Student: The target is a YceD family protein from Thiobacillus: MSAFPRLAREFTQGALFCRVAGQTDQRGGLSLLLAIHGEVELTCQRCLGGMRHTVQIERTLHLARNETELERLDALPDGDAILAGEKLNLVDLVEDEVLLSLPLAAMHAEGECPA

The starting nanobody is: QVQLVESGGGSVQAGGSLRLSCAASGNTLSDYLLGWFRQAPGKEREGVAALLGRSGRTYYADSVKGRFTVSLDNAKNTVYLQMNSLKPEDTALYYCAAKNVGPEPPEDERPGYWYWGQGTQVTVSA

Structure prediction before any mutation:
Amino acid sequence: MSAFPRLAREFTQGALFCRVAGQTDQRGGLSLLLAIHGEVELTCQRCLGGMRHTVQIERTLHLARNETELERLDALPDGDAILAGEKLNLVDLVEDEVLLSLPLAAMHAEGECPA
Amino acid sequence: QVQLVESGGGSVQAGGSLRLSCAASGNTLSDYLLGWFRQAPGKEREGVAALLGRSGRTYYADSVKGRFTVSLDNAKNTVYLQMNSLKPEDTALYYCAAKNVGPEPPEDERPGYWYWGQGTQVTVSA
């Protein structure tokens, strides 16, 4: 987790495997295939104890070179685009995807907090 | 400490639009995950939309995709939720929330802790 400083704060323990692959479509459009998976421990907001959480993310992110292209790509039915100039910070990208995927209020199921 | 105050709720007919505002004070929002939640009578509170303050990346619940837009004005320290094509099932008490997701949070912001606003009512008539 030390490679992911924002995630290290969110998880008490665990490990993630991350794979990022670039691709182009037939029209020269750029996208990233993003696969993130693993088992991590969150803090339950009811009991403050550890709770297991499975991360399983598979995403195709279209790369926009400017704001106009971002708006166009986001308007498509399957639009999922990010603004990417000449440089991408892959650590930040992975952290963003994981942070957005977490349960908004992490809690054990009712009655399952450990005694 | 972050304090959040929602405004912009009200009554509107189906198909109408409303914009909710959430004024934040106490900190800048760049290290925060900013969320809009709602709770209808007899239902559990659910996440509606979220925005990462640093990157501007957004998330939307399937029930609101294409109709709602979350945004952040850093200069005003204010989060917005633009709600279009409103339906009666969107009727709920809407909350603004913020959670520190930065790499070096204040000691008093434990992992998973959310600041909450007071809520603003949205009512959509058929």
């Amino acid at each position: 987790m030390s490679a992911f400083p924002r995630l290290a704060r969110e998880f008490t323990q665990g490990a993630l495997f991350c794979r990022v692959a670039g691709q182009t479509d037939q029209r020269g459009g750029l996208s990233l295939l993003l696969a993130i998976h693993g088992e991590v421990e969150l803090t339950c907001q009811r009991c403050l104890g550890g709770m297991r959480h499975t991360v399983q993310i598979e995403r195709t992110l279209h790369l926009a070179r400017n704001e106009t292209e971002l708006e166009r790509l986001d308007a498509l039915p399957d639009g999922d685009a990010i603004l990417a100039g000449e440089k991408l910070n892959l650590v930040d990208l992975v952290e963003d995807e994981v942070l957005l995927s977490l349960p908004l209020a992490a809690m054990h199921a009712e009655g399952e907090c450990p005694a | 400490q972050v304090q959040l105050v929602e405004s912009g709720g009200g009554s509107v007919q189906a198909g109408g639009s409303l914009r909710l505002s959430c004024a934040a004070s106490g900190n800048t929002l760049s290290d925060y995950l900013l969320g809009w939640f709602r709770q209808a009578p007899g239902k559990e509170r659910e996440g509606v939309a979220a925005l990462l303050g640093r990157s501007g990346r957004t998330y939307y619940a399937d029930s609101v995709k294409g109709r709602f837009t979350v945004s952040l004005d850093n200069a005003k320290n204010t989060v917005y939720l633009q709600m279009n094509s409103l339906k009666p099932e969107d009727t709920a008490l809407y909350y603004c929330a913020a959670k520190n997701v930065g790499p070096e949070p204040p000691e008093d912001e434990r992992p998973g802790y959310w600041y909450w606003g007071q809520g603003t009512q949205v009512t959509v008539s058929a």

Tutor: Every structure here, and every verdict on binding, is computed rather than measured.

Student: What do Arg110Leu and Trp114Ile do in the binder's CDR3?

Tutor: Predicted binding is essentially unchanged, so the starting design remains the reference. Trp114 lies against target Leu104 and hydrogen-bonds to its backbone, whereas isoleucine makes no lasting contact. Possibly in compensation, binder Tyr59 reaches that leucine, and Leu110 replaces arginine's faint contacts with a backbone hydrogen bond to target Arg9.

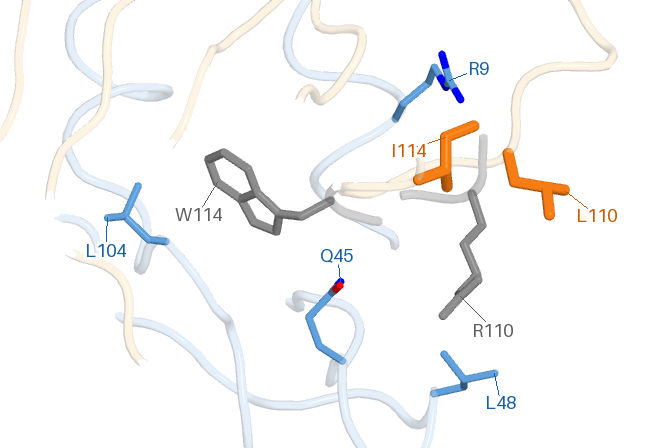
Arg110Leu and Trp114Ile near target Arg9 and Leu104, with old side chains gray, new ones orange and target residues blue. Here and below, any dashes link polar atoms that lie close in one sampled model; only those that persist from model to model count as bonds in the text.

Student: What about Tyr59Trp in CDR2, with Asn100Tyr and Pro103Tyr in CDR3?

Tutor: Computed binding goes up, and this variant becomes the reference. Trp59 meets target Leu104, where tyrosine only grazed target Leu100. Tyr103 keeps proline's contact with target Arg6 and adds hydrogen bonds to target Asp92 and, through its backbone, Arg9. Tyr100 loses asparagine's backbone bond to that Arg9. The larger rings at 59 and 103 probably help, though neither is tested alone.

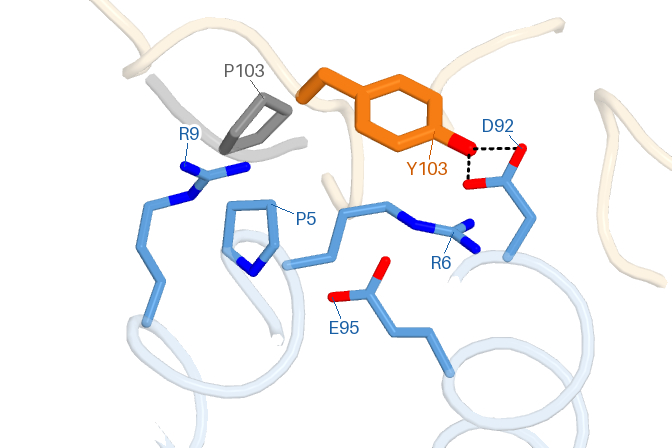
Pro103Tyr beside target Arg6, Arg9 and Asp92.

Student: And Val101Thr, Gly102Ile and Tyr103Val, all in CDR3?

Tutor: This variant scores below the reference. Thr101 gives up valine's hydrophobic contact with target Leu99. Val103 touches target Pro5 but loses tyrosine's hydrogen bonds, while Ile102 preserves the backbone bond to target Arg9.

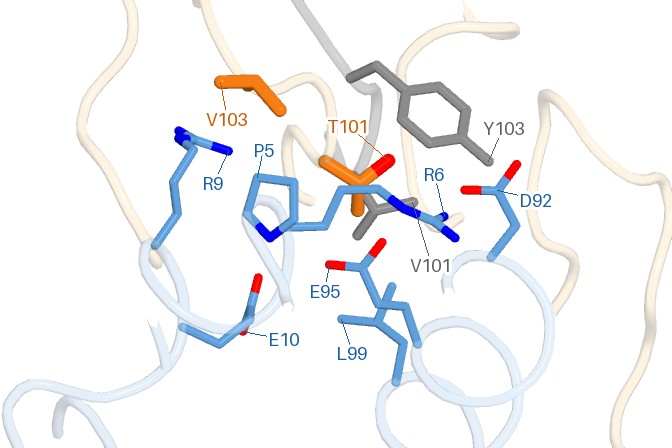
Tyr103Val and Val101Thr with target Pro5, Asp92 and Leu99.

Student: How do Leu52Met and Arg57His fare in CDR2?

Tutor: They are predicted to weaken binding. Methionine covers the same target residues as leucine: Asp96, Leu99 and Leu100. The likelier cost is at binder position 57, where the shorter, mostly neutral histidine trades salt bridges to target Asp80 and Glu97 for a hydrogen bond to Glu97.

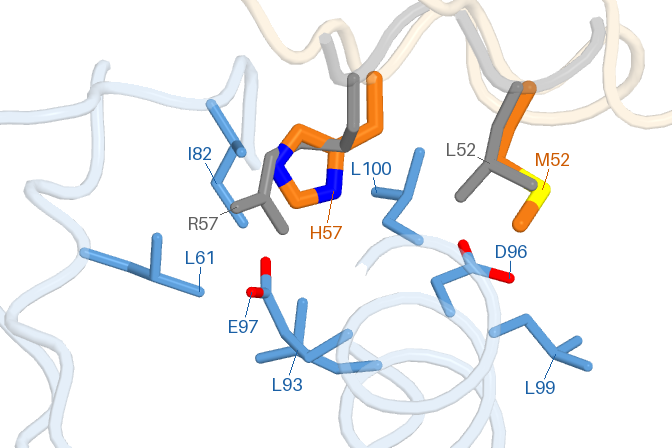
Arg57His and Leu52Met facing target Asp96, Glu97 and Leu100.

Student: What happens with Leu52Arg, Ser55Val and Tyr100Trp?

Tutor: Computed binding drops sharply, and the binder cannot be placed reliably, so new contacts are unknown. Arginine would bring charge against target Leu99 and Leu100, and valine cannot supply Ser55's hydrogen bond to target Asp96. Binder Tyr100 had little contact to lose.

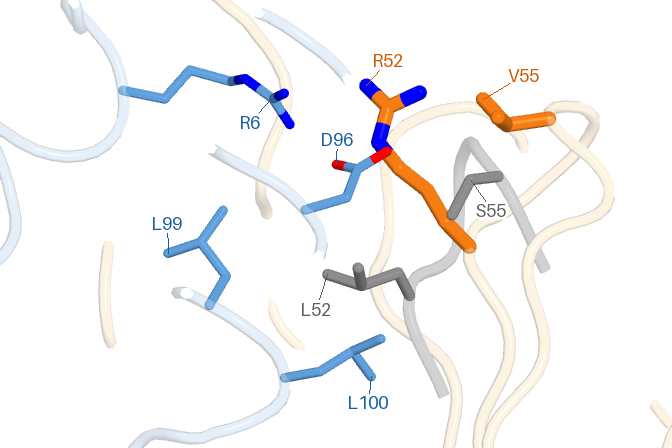
Leu52Arg and Ser55Val near target Asp96, Leu99 and Leu100.

Student: And Trp59Ile with the CDR3 mutations Gly102Asp and Glu104Tyr?

Tutor: Predicted binding is reduced. The smaller Ile59 touches target Leu100 instead of Leu104, and Asp102 loses glycine's backbone bond to target Arg9. Either could matter, whereas binder position 104 hardly engages the target in either form.

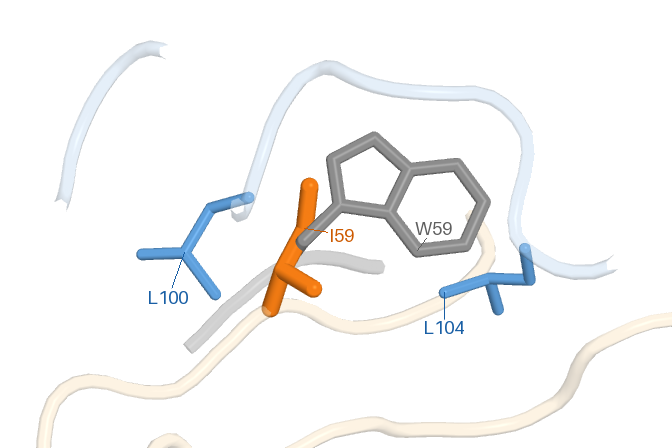
Trp59Ile with target Leu100 and Leu104.

Student: What do Val101Trp and Pro111Asp do in CDR3?

Tutor: They are predicted to stabilize the complex, giving a new reference. Valine reached only target Leu99. Tryptophan also spreads across target Arg6, Leu7, Glu10 and Glu95, hydrogen-bonding to Asp96 and, through its backbone, Arg6. A broad ring with a polar NH seems to suit this mixed surface, even though binder Ser55 and Tyr103 each lose a hydrogen bond. Position 111 only brushes the target before and after, so tryptophan is the likelier contributor, though unproven.

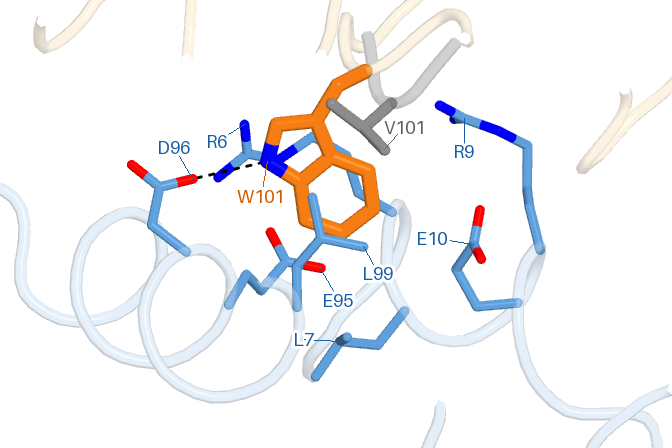
Val101Trp among target Arg6, Leu7, Glu10, Asp96 and Leu99.

Student: How about Lys99Ser, Gly102Pro and Gly112Asn in that loop?

Tutor: The variant scores far below the reference, with no dependable model of its complex. Serine cannot keep Lys99's salt bridge to target Glu10, and proline may distort the backbone that bonds to target Arg9. Gly112 made little contact, but its flexibility could matter.

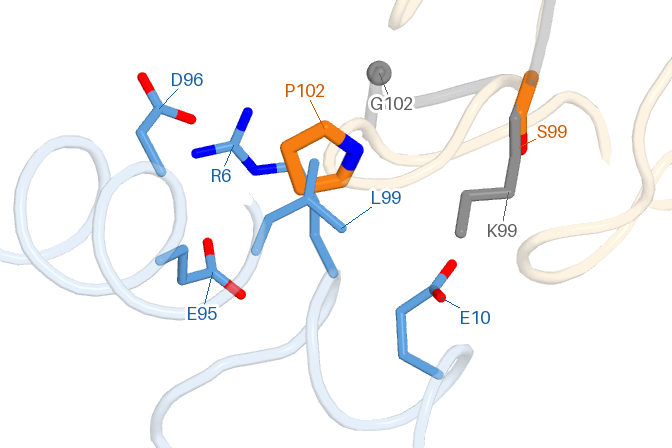
Gly102Pro and Lys99Ser laid onto the reference pose, near target Arg6 and Glu10.

Student: What about Ala50Ser in CDR2 with Gly102Tyr?

Tutor: Computed binding goes down. Ser50 still touches target Leu104, and Tyr102 retains the backbone bond to target Arg9. Neighboring binder Trp101 loses its backbone bond to target Arg6, perhaps through a loop shift; otherwise the contacts explain little.

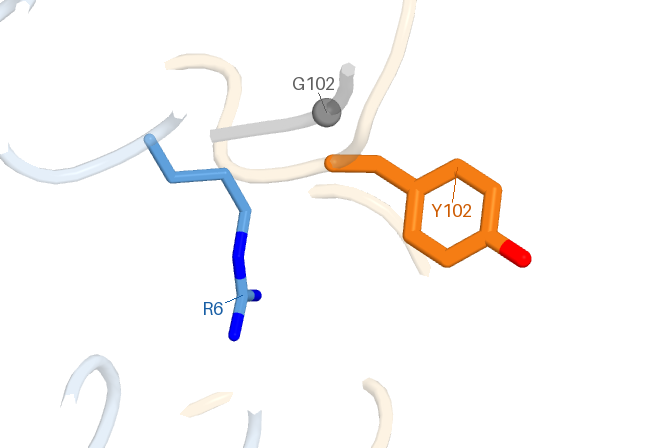
Gly102Tyr beside target Arg6.

Student: And Leu52Asp with Tyr103Asp?

Tutor: They are predicted to destabilize the complex severely, and no trustworthy arrangement emerges. Leu52 lay against target Asp96 and Leu100, while Tyr103 hydrogen-bonded to target Arg6, Asp92 and Glu95. Aspartates would plausibly sacrifice packing and repel this acidic helix.

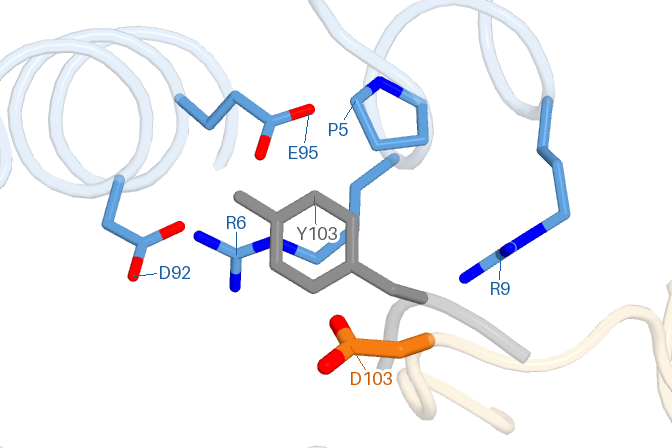
Tyr103Asp near target Arg6, Asp92 and Glu95.

Student: What comes of Gly56Lys in CDR2, with Lys99His and Tyr113Lys in CDR3?

Tutor: Predicted binding is improved, and the variant takes over as reference. His99 replaces the salt bridge to target Glu10 with a hydrogen bond and packing. Lys56, like glycine, has no persistent contact, and Lys113 now just skims target Gln45. Elsewhere, binder Ser55 regains its bond to target Asp96, and binder Arg57 bonds to the backbone of target Ala81. The benefit may be partly indirect and cannot be assigned to one mutation.

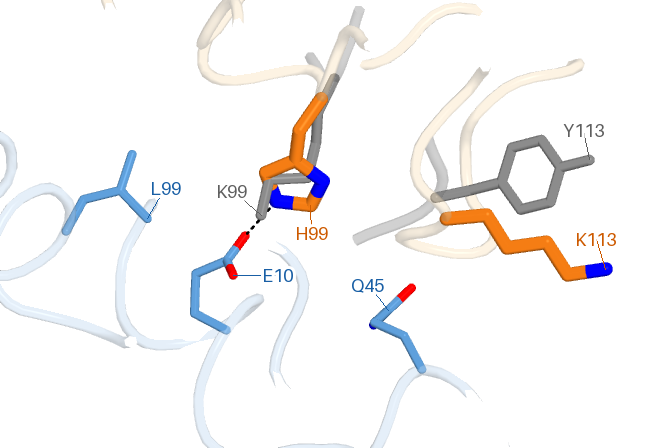
Lys99His and Tyr113Lys with target Glu10 and Gln45.

Student: How do Leu33Arg in CDR1 and Gly112Lys fare?

Tutor: Computed binding falls steeply. Arg33 and Lys112 gain hydrogen bonds to the target backbone at Leu102 and Arg9, respectively. However, leucine's contact with target Leu99 disappears, and binder Trp101 comes away from target Leu7 and Glu10. The added polar contacts apparently cannot repay the lost packing.

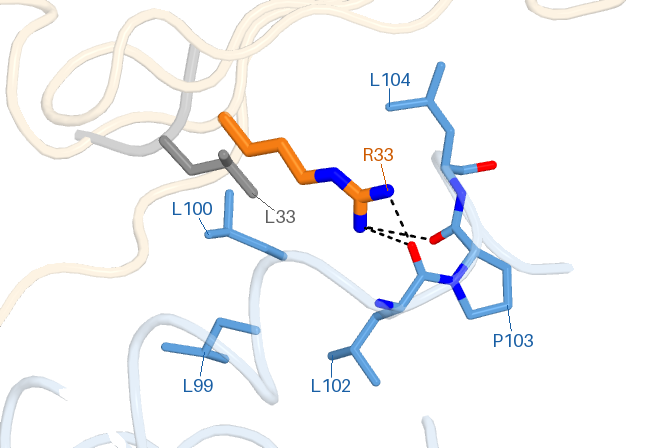
Leu33Arg near target Leu99, Leu102 and Leu104.

Student: What about His99Lys, Trp101Val and Tyr103Ala?

Tutor: This combination scores below the reference. Lys99 restores the salt bridge to target Glu10, but Val101 reaches only target Leu99 and Ala103 only target Pro5. That supports a role for the large rings without separating their contributions.

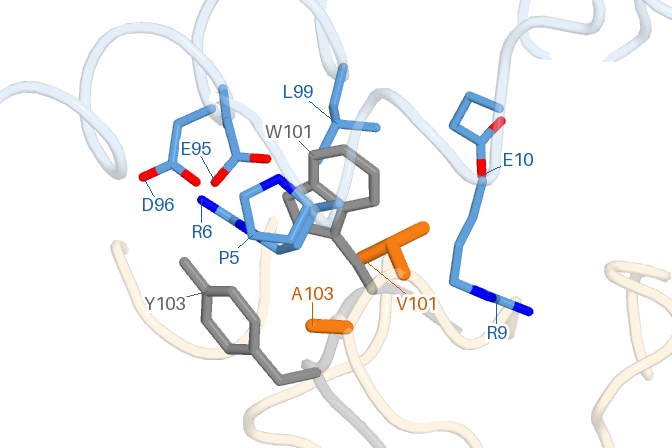
Trp101Val and Tyr103Ala with target Pro5, Arg6 and Leu99.

Student: And Leu52Phe, Tyr100Pro and Tyr103Phe?

Tutor: They are predicted to weaken binding greatly. Lacking the hydroxyl, Phe103 loses the bond to target Asp92 and only grazes target Arg6. Phe52 keeps leucine's contacts and adds target Leu99, which binder Leu33 loses. Position 100 had little contact, but proline there may reshape CDR3.

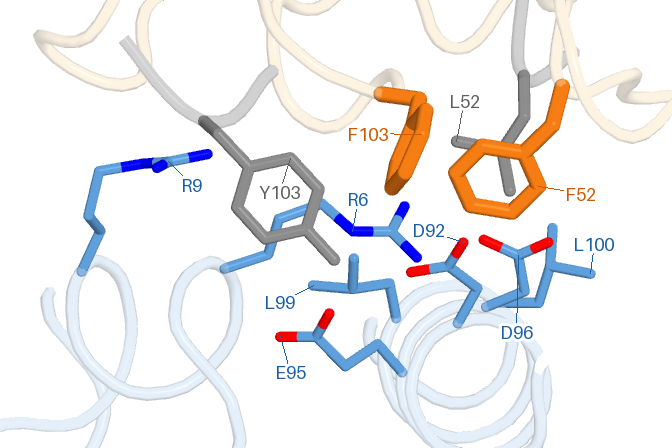
Leu52Phe and Tyr103Phe near target Arg6, Asp92 and Leu99.

Student: What do Ala50Leu, Arg57Asn and Gly102Thr do?

Tutor: Predicted binding is much reduced. Neutral Asn57 loses the salt bridges to target Asp80 and Glu97. Leu50 adds contact with target Leu100 but may crowd binder Trp59, which leaves target Leu104. Thr102 keeps its backbone bond, while binder Trp101 loses its own to target Arg6.

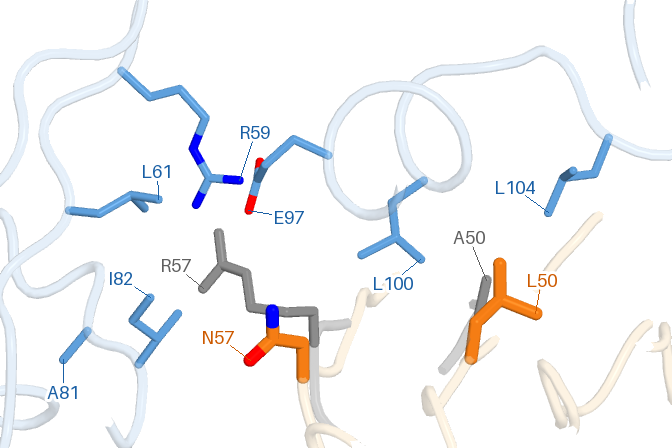
Arg57Asn and Ala50Leu with target Glu97, Leu100 and Leu104.

Student: Which design comes out best overall?

Tutor: The one carrying Gly56Lys, Tyr59Trp, Lys99His, Asn100Tyr, Val101Trp, Pro103Tyr, Pro111Asp and Tyr113Lys. Its predicted binding is far above the start's, with moderate confidence in the modelled interface. Its sequence is: QVQLVESGGGSVQAGGSLRLSCAASGNTLSDYLLGWFRQAPGKEREGVAALLGRSKRTWYADSVKGRFTVSLDNAKNTVYLQMNSLKPEDTALYYCAAHYWGYEPPEDERDGKWYWGQGTQVTVSA

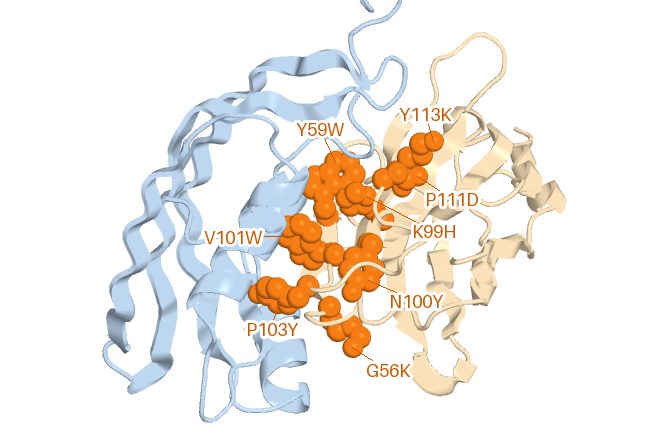
The final complex, with the target pale blue, the binder pale orange and mutated side chains as orange spheres.

Student: What does this target want from a binder?

Tutor: The predictions favor large, hydrogen-bonding aromatics in CDR3: Trp101 against the target helices bearing Arg6 and Leu99, and Tyr103 reaching target Asp92. Binder His99 and Ser55 offer hydrogen bonds to target Glu10 and Asp96, while binder Arg57 supplies positive charge for target Asp80 and Glu97.

They also favor covering the target's leucines with nonpolar side chains: binder Leu33 on Leu99, binder Leu52 on Leu100, and binder Phe37, Ala50, Trp59 and Trp114 around Leu104, although Trp114 appears replaceable in the starting design.

They argue against charge at binder positions 33 and 52, shrinking the rings at 101 and 103, and replacing Arg57 or Gly102. Every variant lacking that glycine scores lower, even with its backbone bond intact. Since mutations always come in groups, each preference remains an inference.